Biochemist: This site on a Staphylococcus bacteriocin mixes oily and aromatic side chains with polar loops and charged groups. How does an 83-residue minibinder cover the oily parts while compensating the polar ones for the water they lose?

The target sequence is: MKKIIFSSVILSAGIFGLSYFSFSNAQNHILGGEENLDNYNGIKQSNTTDNIYTRAITSGYAGGGFWIRGTRGNLAISEYKHYKRQGKASVINNRGNFNDGGWRSKGVFSKARVKKTLTGNKAFYDYR

The starting binder is: DSESKRNIIYFLMLREILRRVDDPKHQEELQEIMKKFRSADPKERKNYVKEAAKILKKDNPKAGRKLMKKFEEMLKMFAKEKQ

Computed backbone of the complex, before any changes:
């Protein structure tokens, strides 16, 4: 428990700092975003399977594309398509296992999934 | 565990390096490094981060120095947890 909490805190702080520097260099050819998926996995989410009150999947507009991310069964997922550019989705878990869906043409979903961990799953999207 | 934490940091560093380079040739080199990183033994992944950092330094030396400083700071934090 404490190791997981500390790892999540350190990872968030590092990501925040690195993302801040990346954001300051807005002329970079590849842009994107990320989201920690802990709110999708918690004991706080759902008490039953007969409704969609769990925040298992979130989708919507992101950076000129459509981004789907969250958890589905025992998987953490990221799926992204960009409307005008190439897009790529990635996901990593708290054991350092990761996958990406590769760069896909505009309008085509890049899809990534990894076996989720209890905490520390993170989804990413990139476009170029 | 500390190996897992280090590998998460290595991945995040590679992703941030890739996002900061502007030269398409350097982007291609970094994507090849990311493929090798993904398939590499976790204990060997640090070397691919070092390769990527060299490419960033050629592409944007100021950004490369700042990123490497942050990388070193994060690794020192995890070295304390190794004990």
């Amino acid at each position: 428990m404490k190791k997981i909490i500390f790892s999540s805190v350190i990872l968030s702080a590092g990501i925040f700092g690195l993302s801040y520097f990346s954001f300051s260099n807005a002329q970079n050819h590849i842009l994107g975003g990320e989201e920690n998926l802990d709110n999708y996995n918690g004991i706080k989410q759902s008490n039953t399977t007969d409704n969609i009150y769990t925040r298992a999947i979130t989708s919507g507009y992101a950076g000129g594309g459509f981004w789907i991310r969250g958890t589905r069964g025992n998987l953490a997922i990221s799926e992204y398509k960009h409307y005008k550019r190439q897009g790529k989705a990635s996901v990593i878990n708290n054991r350092g296992n990761f996958n990406d869906g590769g760069w896909r043409s505009k309008g085509v979903f890049s899809k990534a999934r990894v076996k989720k961990t209890l905490t520390g799953n993170k989804a990413f999207y990139d476009y170029r | 565990d500390s190996e897992s934490k280090r590998n998460i940091i290595y991945f995040l560093m590679l992703r941030e390096i890739l996002r900061r380079v502007d030269d398409p040739k350097h982007q291609e080199e970094l994507q090849e490094i990311m493929k090798k990183f993904r398939s590499a033994d976790p204990k060997e992944r640090k070397n691919y981060v070092k390769e990527a950092a060299k490419i960033l330094k050629k592409d944007n030396p100021k950004a490369g120095r700042k990123l490497m400083k942050k990388f070193e700071e994060m690794l020192k934090m995890f070295a304390k947890e190794k004990q």

Structural biologist: Every structure and binding outcome here is a prediction from a modelled interface, not a measurement. Each design is compared with the baseline, the best one so far.

Biochemist: Evaluate I8D/Q27N against the starting binder.

Structural biologist: Binder Ile8, in helix 1, rests against target Leu11, Ile92, Asn94 and Gly96, while Gln27, in helix 2, grazes target Ile30. The design probably underperforms the baseline by far, and no reliable pose emerges. Burying aspartate among oily groups is a plausible cause, though the edits aren't separated.

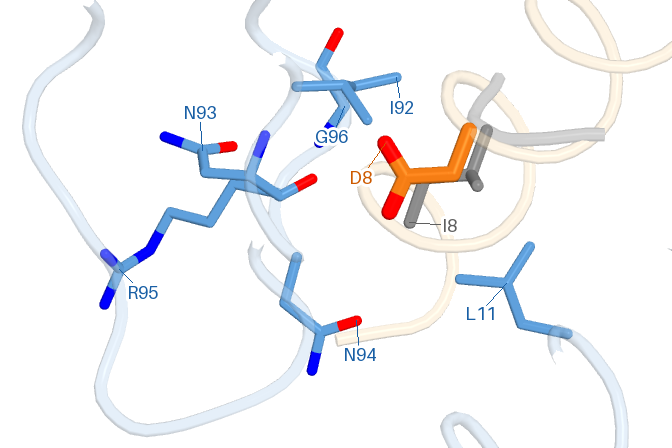
I8D overlaid on the earlier pose near target Leu11, Ile92 and Asn94, with the old side chain gray, the new one orange and target residues blue. Each close-up shows one of several predicted models, with close polar atoms joined by dashes; the discussion ignores those that don't recur across predictions.

Biochemist: Does V21Q improve binding, or is it a liability?

Structural biologist: Val21, in a binder loop, only brushes target Asn28 and His29. The edit is predicted to be neutral, so the baseline stays. Glutamine just reaches Asn28, and binder Met74 leaves target Leu18. Position 21 seems peripheral.

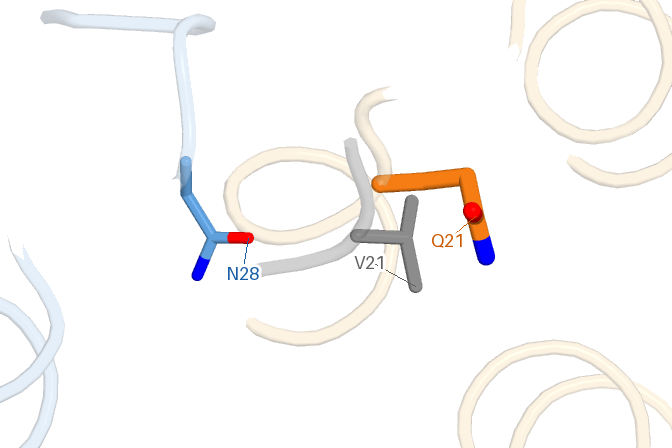
V21Q beside target Asn28.

Biochemist: In which direction does F11R/R38Y push binding?

Structural biologist: Binder Phe11, in helix 1, lies against target Ile92, Phe98 and Phe124. Arg38, in helix 2, contacts target Phe98 and hydrogen-bonds to Asn99. Predicted binding goes sharply downward, with no dependable pose. A charge probably suits that hydrophobic cluster poorly, but either edit could contribute.

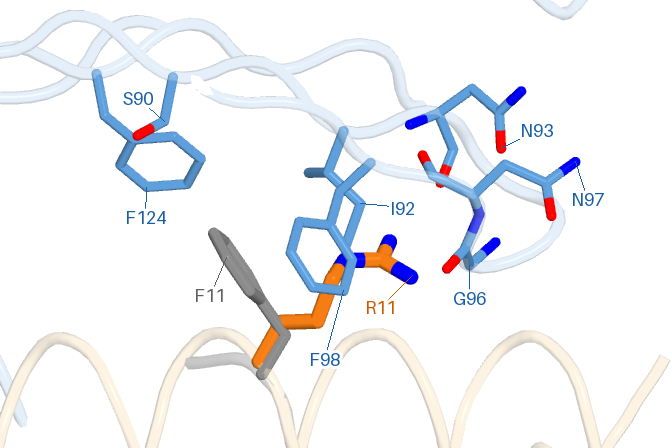
F11R overlaid on the earlier pose near target Ile92, Phe98 and Phe124.

Biochemist: What's the likely effect of F11D alone?

Structural biologist: It removes the same ring from target Ile92, Phe98 and Phe124. Likely a large loss in binding, again without a credible pose. With both charges faring badly, I infer that this patch needs a nonpolar partner.

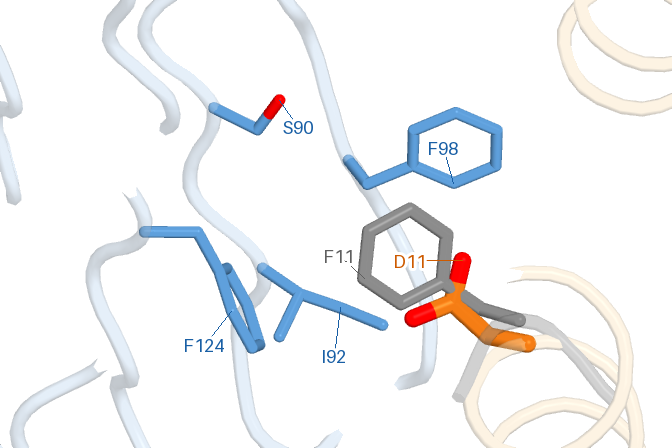
F11D overlaid on the earlier pose near target Ser90, Ile92, Phe98 and Phe124.

Biochemist: Tell me whether R38K/K66Q improves affinity.

Structural biologist: Binder Arg38 meets target Phe98 and Asn99, and Lys66, in helix 4, leans on target Phe21. Yes, predicted affinity improves, and this becomes the baseline. Lys38 keeps the Phe98 contact and Asn99 hydrogen bond, while Gln66 skims target Phe23. Binder Lys5 and Met74 lose contacts, but Arg19 gains hydrogen bonds to the target backbone at His29 and Ile30. Those may explain the gain, which I can't assign to either edit.

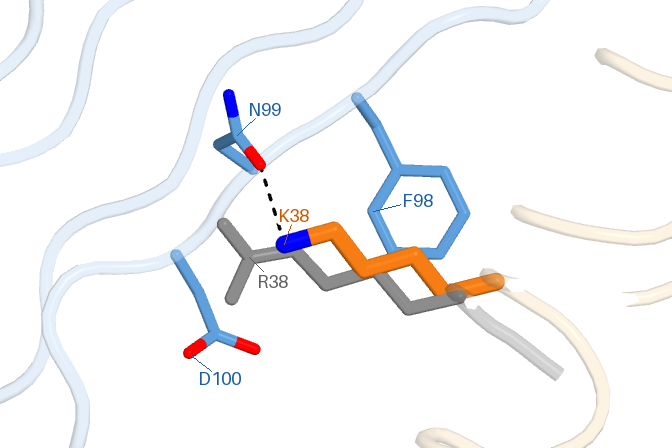
R38K beside target Phe98, Asn99 and Asp100.

Biochemist: How does R20Q/D22A compare with that baseline?

Structural biologist: Binder Arg20, in helix 1, lightly touches the target around Phe23 and Asn28, and loop residue Asp22 rests on target His29. The design probably matches the baseline and isn't kept. Gln20 meets target Phe23 and Ala26, and Ala22 retains His29, so neither charge appears essential.

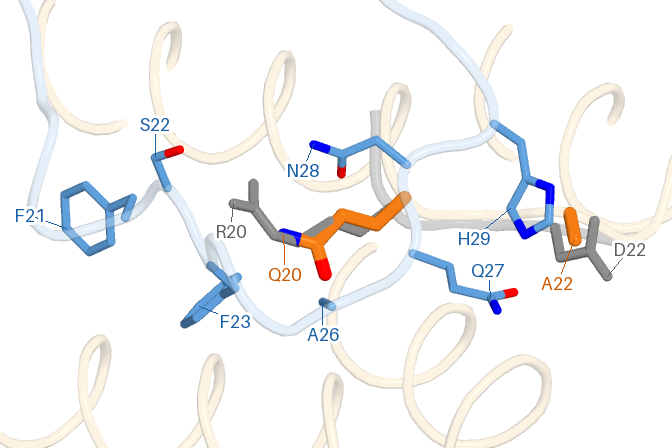
R20Q/D22A near target Phe23, Ala26 and His29.

Biochemist: Is I8F/M13L an improvement or a liability?

Structural biologist: In binder helix 1, Ile8 contacts target Ile92 and Asn94, and Met13 contacts target Leu18 and Phe21. The pair is a predicted liability. Phe8 meets target Ile92 and Asn93, Leu13 finds no steady partner, and the binder shifts, losing Arg19's bonds to the target backbone. The edits remain hydrophobic, so shape may be the trouble at either position.

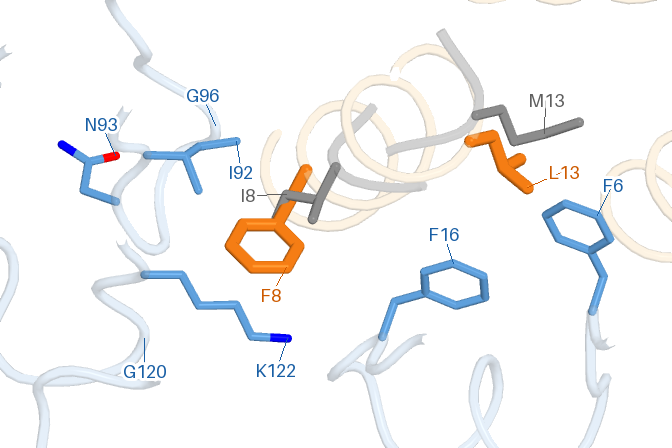
I8F/M13L with target Phe6, Phe16, Ile92 and Asn93.

Biochemist: Which way does R20Q/K70V push binding?

Structural biologist: Binder Arg20 skims the target's loop around Asn28, and Lys70, in helix 4, lies on target Tyr20. Downward, in the prediction. Gln20 meets target Phe23, Val70 hardly reaches target Ser19, and the pose moves, losing contacts with target His29. R20Q is tolerated alongside D22A, so I suspect the short valine, without proof.

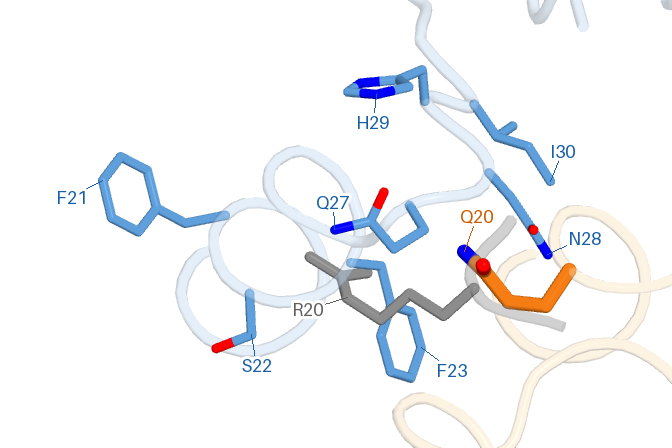
R20Q near target Phe23, Asn28 and His29.

Biochemist: What should I expect from N60D?

Structural biologist: Asn60, in a binder loop, grazes target Asn25. Likely no real change in binding, so the baseline stands. Aspartate has no lasting target contact, though binder Leu18 picks up target Ile30. There is probably little at position 60 to lose.

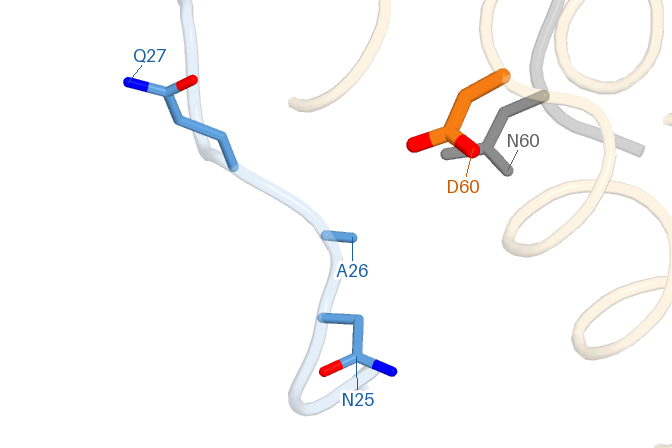
N60D near target Asn25, Ala26 and Gln27.

Biochemist: Does M13I improve affinity?

Structural biologist: Binder Met13 sits against target Leu18 and Phe21. Yes, modelled affinity improves, and the edit is carried forward. Isoleucine keeps only Phe21, so the contacts don't explain the gain. Its less flexible side chain may cost less to fix in place.

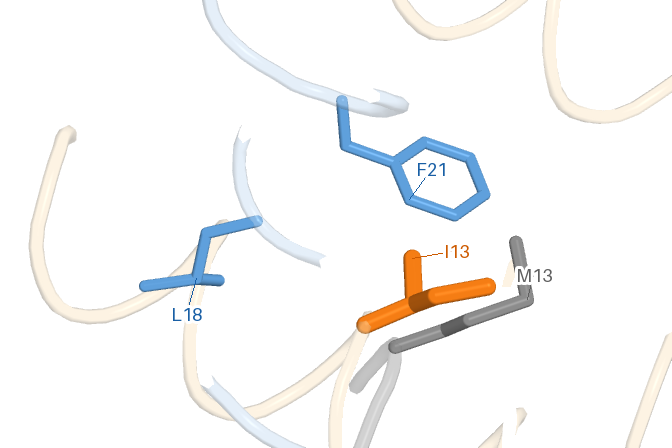
M13I beside target Leu18 and Phe21.

Biochemist: Evaluate Q66L/F78H against the updated baseline.

Structural biologist: In binder helix 4, Gln66 rests on target Phe23 and Phe78 brushes target Ser7. The design probably underperforms by a wide margin. Leu66 retains Phe23, but His78 has no steady contact. The binder shifts, parting its Ile13 from target Phe21 and breaking Arg19's backbone pairing. Either edit might disturb how helix 4 sits.

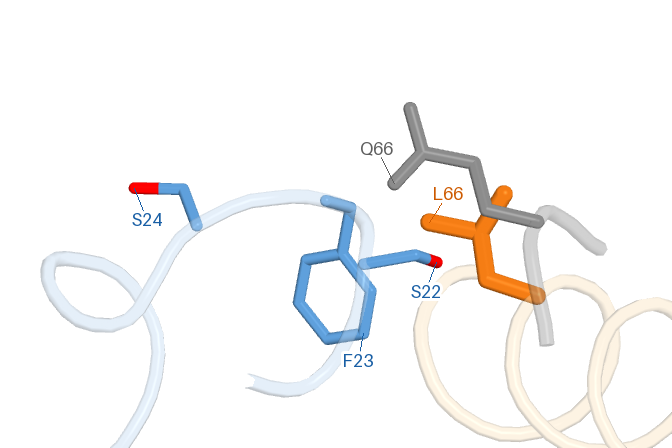
Q66L beside target Ser22, Phe23 and Ser24.

Biochemist: Does M74R help binding, or is it a liability?

Structural biologist: Binder Met74, in helix 4, lightly touches target Phe6 and Phe21. It's a severe predicted liability. Arginine meets target Ile15 in a displaced pose, while binder Ile9 and Ile13 lose target Leu11 and Phe21, respectively. These oily surroundings probably accommodate a charge poorly.

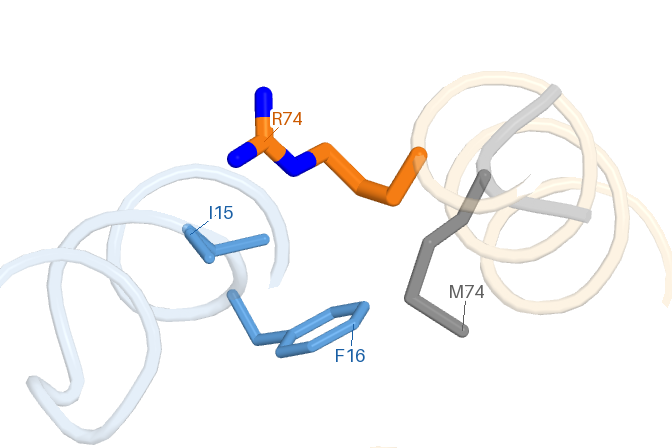
M74R near target Ile15 and Phe16, with the old binder overlaid on the new pose.

Biochemist: In which direction does L12V move binding?

Structural biologist: Binder Leu12, in helix 1, presses on target Phe124. Expected binding moves downward. Valine contacts target Phe16 instead, and binder Lys70 loses its hydrogen bond to target Ser22's backbone. Valine may be too short to reach Phe124, and it also favors helices less.

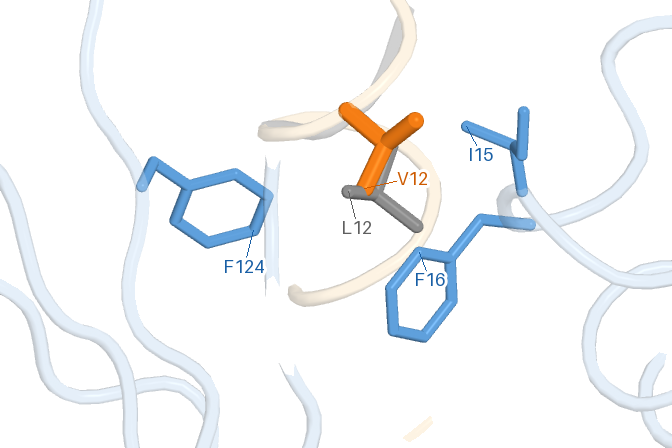
L12V with target Ile15, Phe16 and Phe124.

Biochemist: What's the likely effect of R20K?

Structural biologist: In this baseline, binder Arg20 contacts target Phe23 and hydrogen-bonds to Asn28. Likely a gain in binding, and it joins the baseline. Lysine keeps that bond and meets target Ala26. Binder Ala63 and Lys70 lose contacts, but Phe78 and Glu81 engage target Phe6, so the benefit may come indirectly through helix 4.

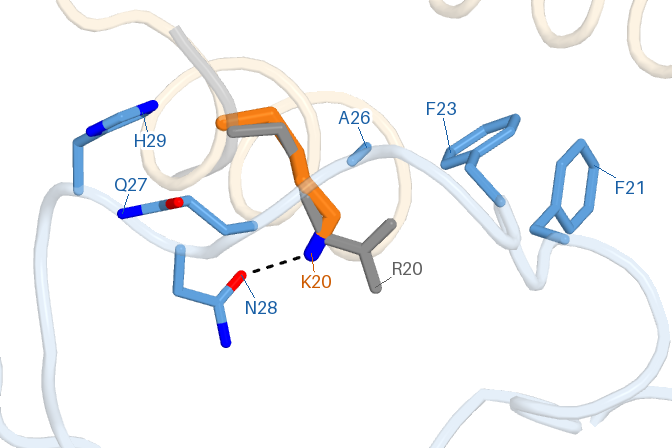
R20K near target Phe23, Ala26 and Asn28.

Biochemist: Tell me whether N60D/M74R raises affinity.

Structural biologist: Binder Asn60 skims target Asn25 and Ala26, and Met74 now nestles against target Phe6, Ile10 and Phe21. No, predicted affinity drops steeply. Asp60 has no stable partner, Arg74 scarcely reaches target Ser12, and the shifted pose costs binder Lys5 and Ile9 contacts. The earlier single edits point to arginine as the likely cause.

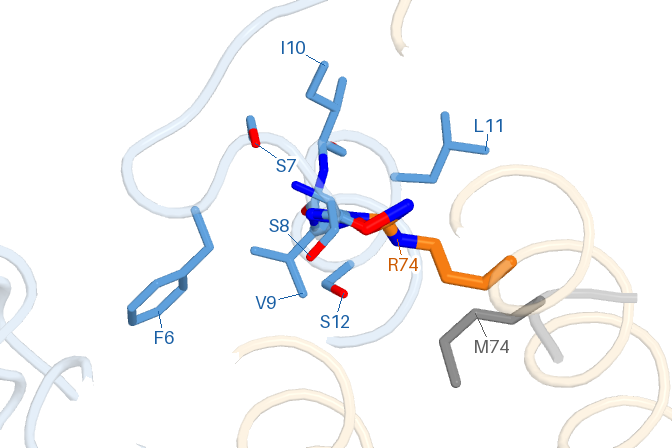
M74R near target Phe6, Ile10 and Ser12, with the old binder overlaid on the new pose.

Biochemist: How does N7K/N60D compare with the baseline?

Structural biologist: Binder Asn7, in helix 1, has no steady target contact, and Asn60 brushes target Asn25 and Ala26. The design probably outperforms the baseline, and both edits are kept. Lys7 lies against target Gly96 and hydrogen-bonds to its backbone, Asp60 grazes Ala26, and binder Ala63 regains target Phe23. Since N60D alone looks neutral on an earlier baseline, lysine's reach is the likelier explanation.

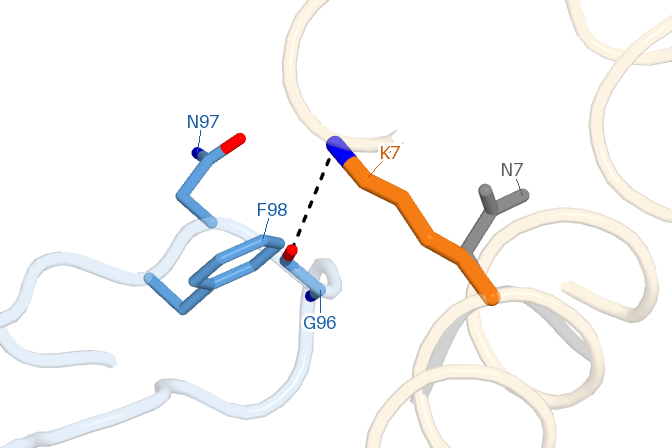
N7K beside target Gly96, Asn97 and Phe98.

Biochemist: Is R19E a help or a liability?

Structural biologist: Binder Arg19, in helix 1, pairs its backbone with target His29 and Ile30 and rests on Ile30. It's predicted to be a major liability. Glutamate lies against target Asp126, and binder Arg15 loses its salt bridge to target Glu34. Binder Leu18 and Lys20 also lose contacts. Repulsion between the neighbouring acids probably unsettles this region.

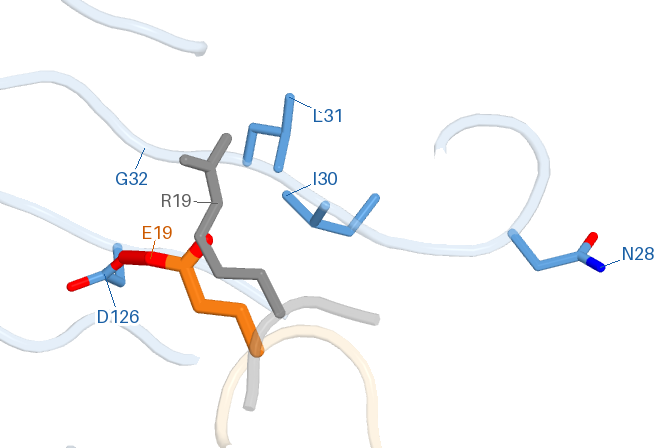
R19E near target Asn28, Ile30 and Asp126.

Biochemist: Which way does S4Q push binding?

Structural biologist: Binder Ser4, early in helix 1, sits against target Arg95. Computed binding goes downward. Glutamine still touches Arg95, but binder Arg19 loses a hydrogen bond to target Ile30, and binder Leu67 leaves target Phe23. Extra bulk may nudge the interface, though the local contact doesn't explain the loss.

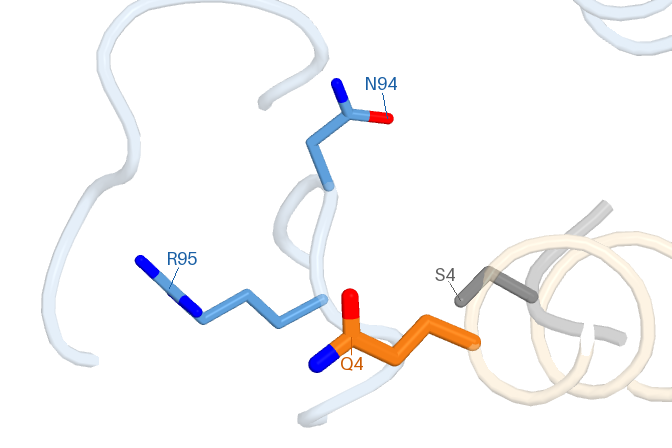
S4Q beside target Asn94 and Arg95.

Biochemist: Which design is best overall?

Structural biologist: The one carrying N7K/M13I/R20K/R38K/N60D/K66Q. It is predicted to bind far better than the start, with a confidently modelled interface.

Its sequence is: DSESKRKIIYFLILREILRKVDDPKHQEELQEIMKKFKSADPKERKNYVKEAAKILKKDDPKAGRQLMKKFEEMLKMFAKEKQ

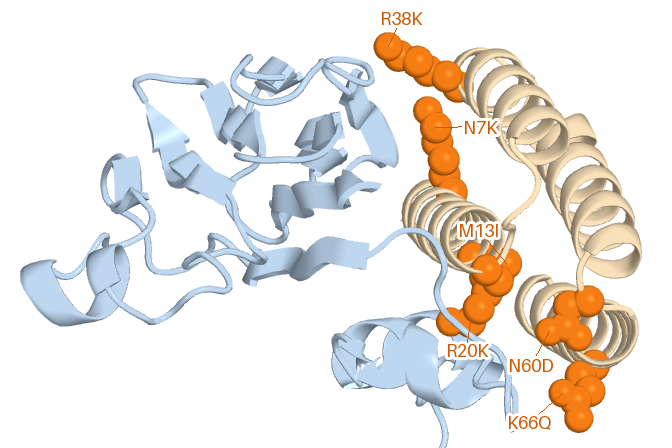
The whole final complex, with the target pale blue, the binder pale orange and side chains that differ from the start as orange spheres.

Biochemist: So what does this target want from a binder?

Structural biologist: The predictions favor a hydrophobic face on binder helix 1, with Ile8 against target Leu11 and Ile92, Phe11 among target Ile92, Phe98 and Phe124, Leu12 reaching target Phe124, and Ile13 on target Phe21. Helix 4 adds nonpolar cover for target Phe6, Phe21 and Phe23, including binder Leu67, Met74 and Phe78.

Around that face, they favor long, basic side chains. Binder Arg15, never itself edited, forms salt bridges with target Glu34 and Asp126, and binder Arg19 bonds to the target backbone at His29 and Ile30. Binder Lys7, Lys20 and Lys38 hydrogen-bond to target Gly96, Asn28 and Asn99, respectively.

They disfavor charge at binder positions 11 and 74, and possibly 8, along with an acid at 19, a shorter side chain at 12 and a bulkier one at 4. Loop positions 21, 22 and 60 appear tolerant of the edits tried.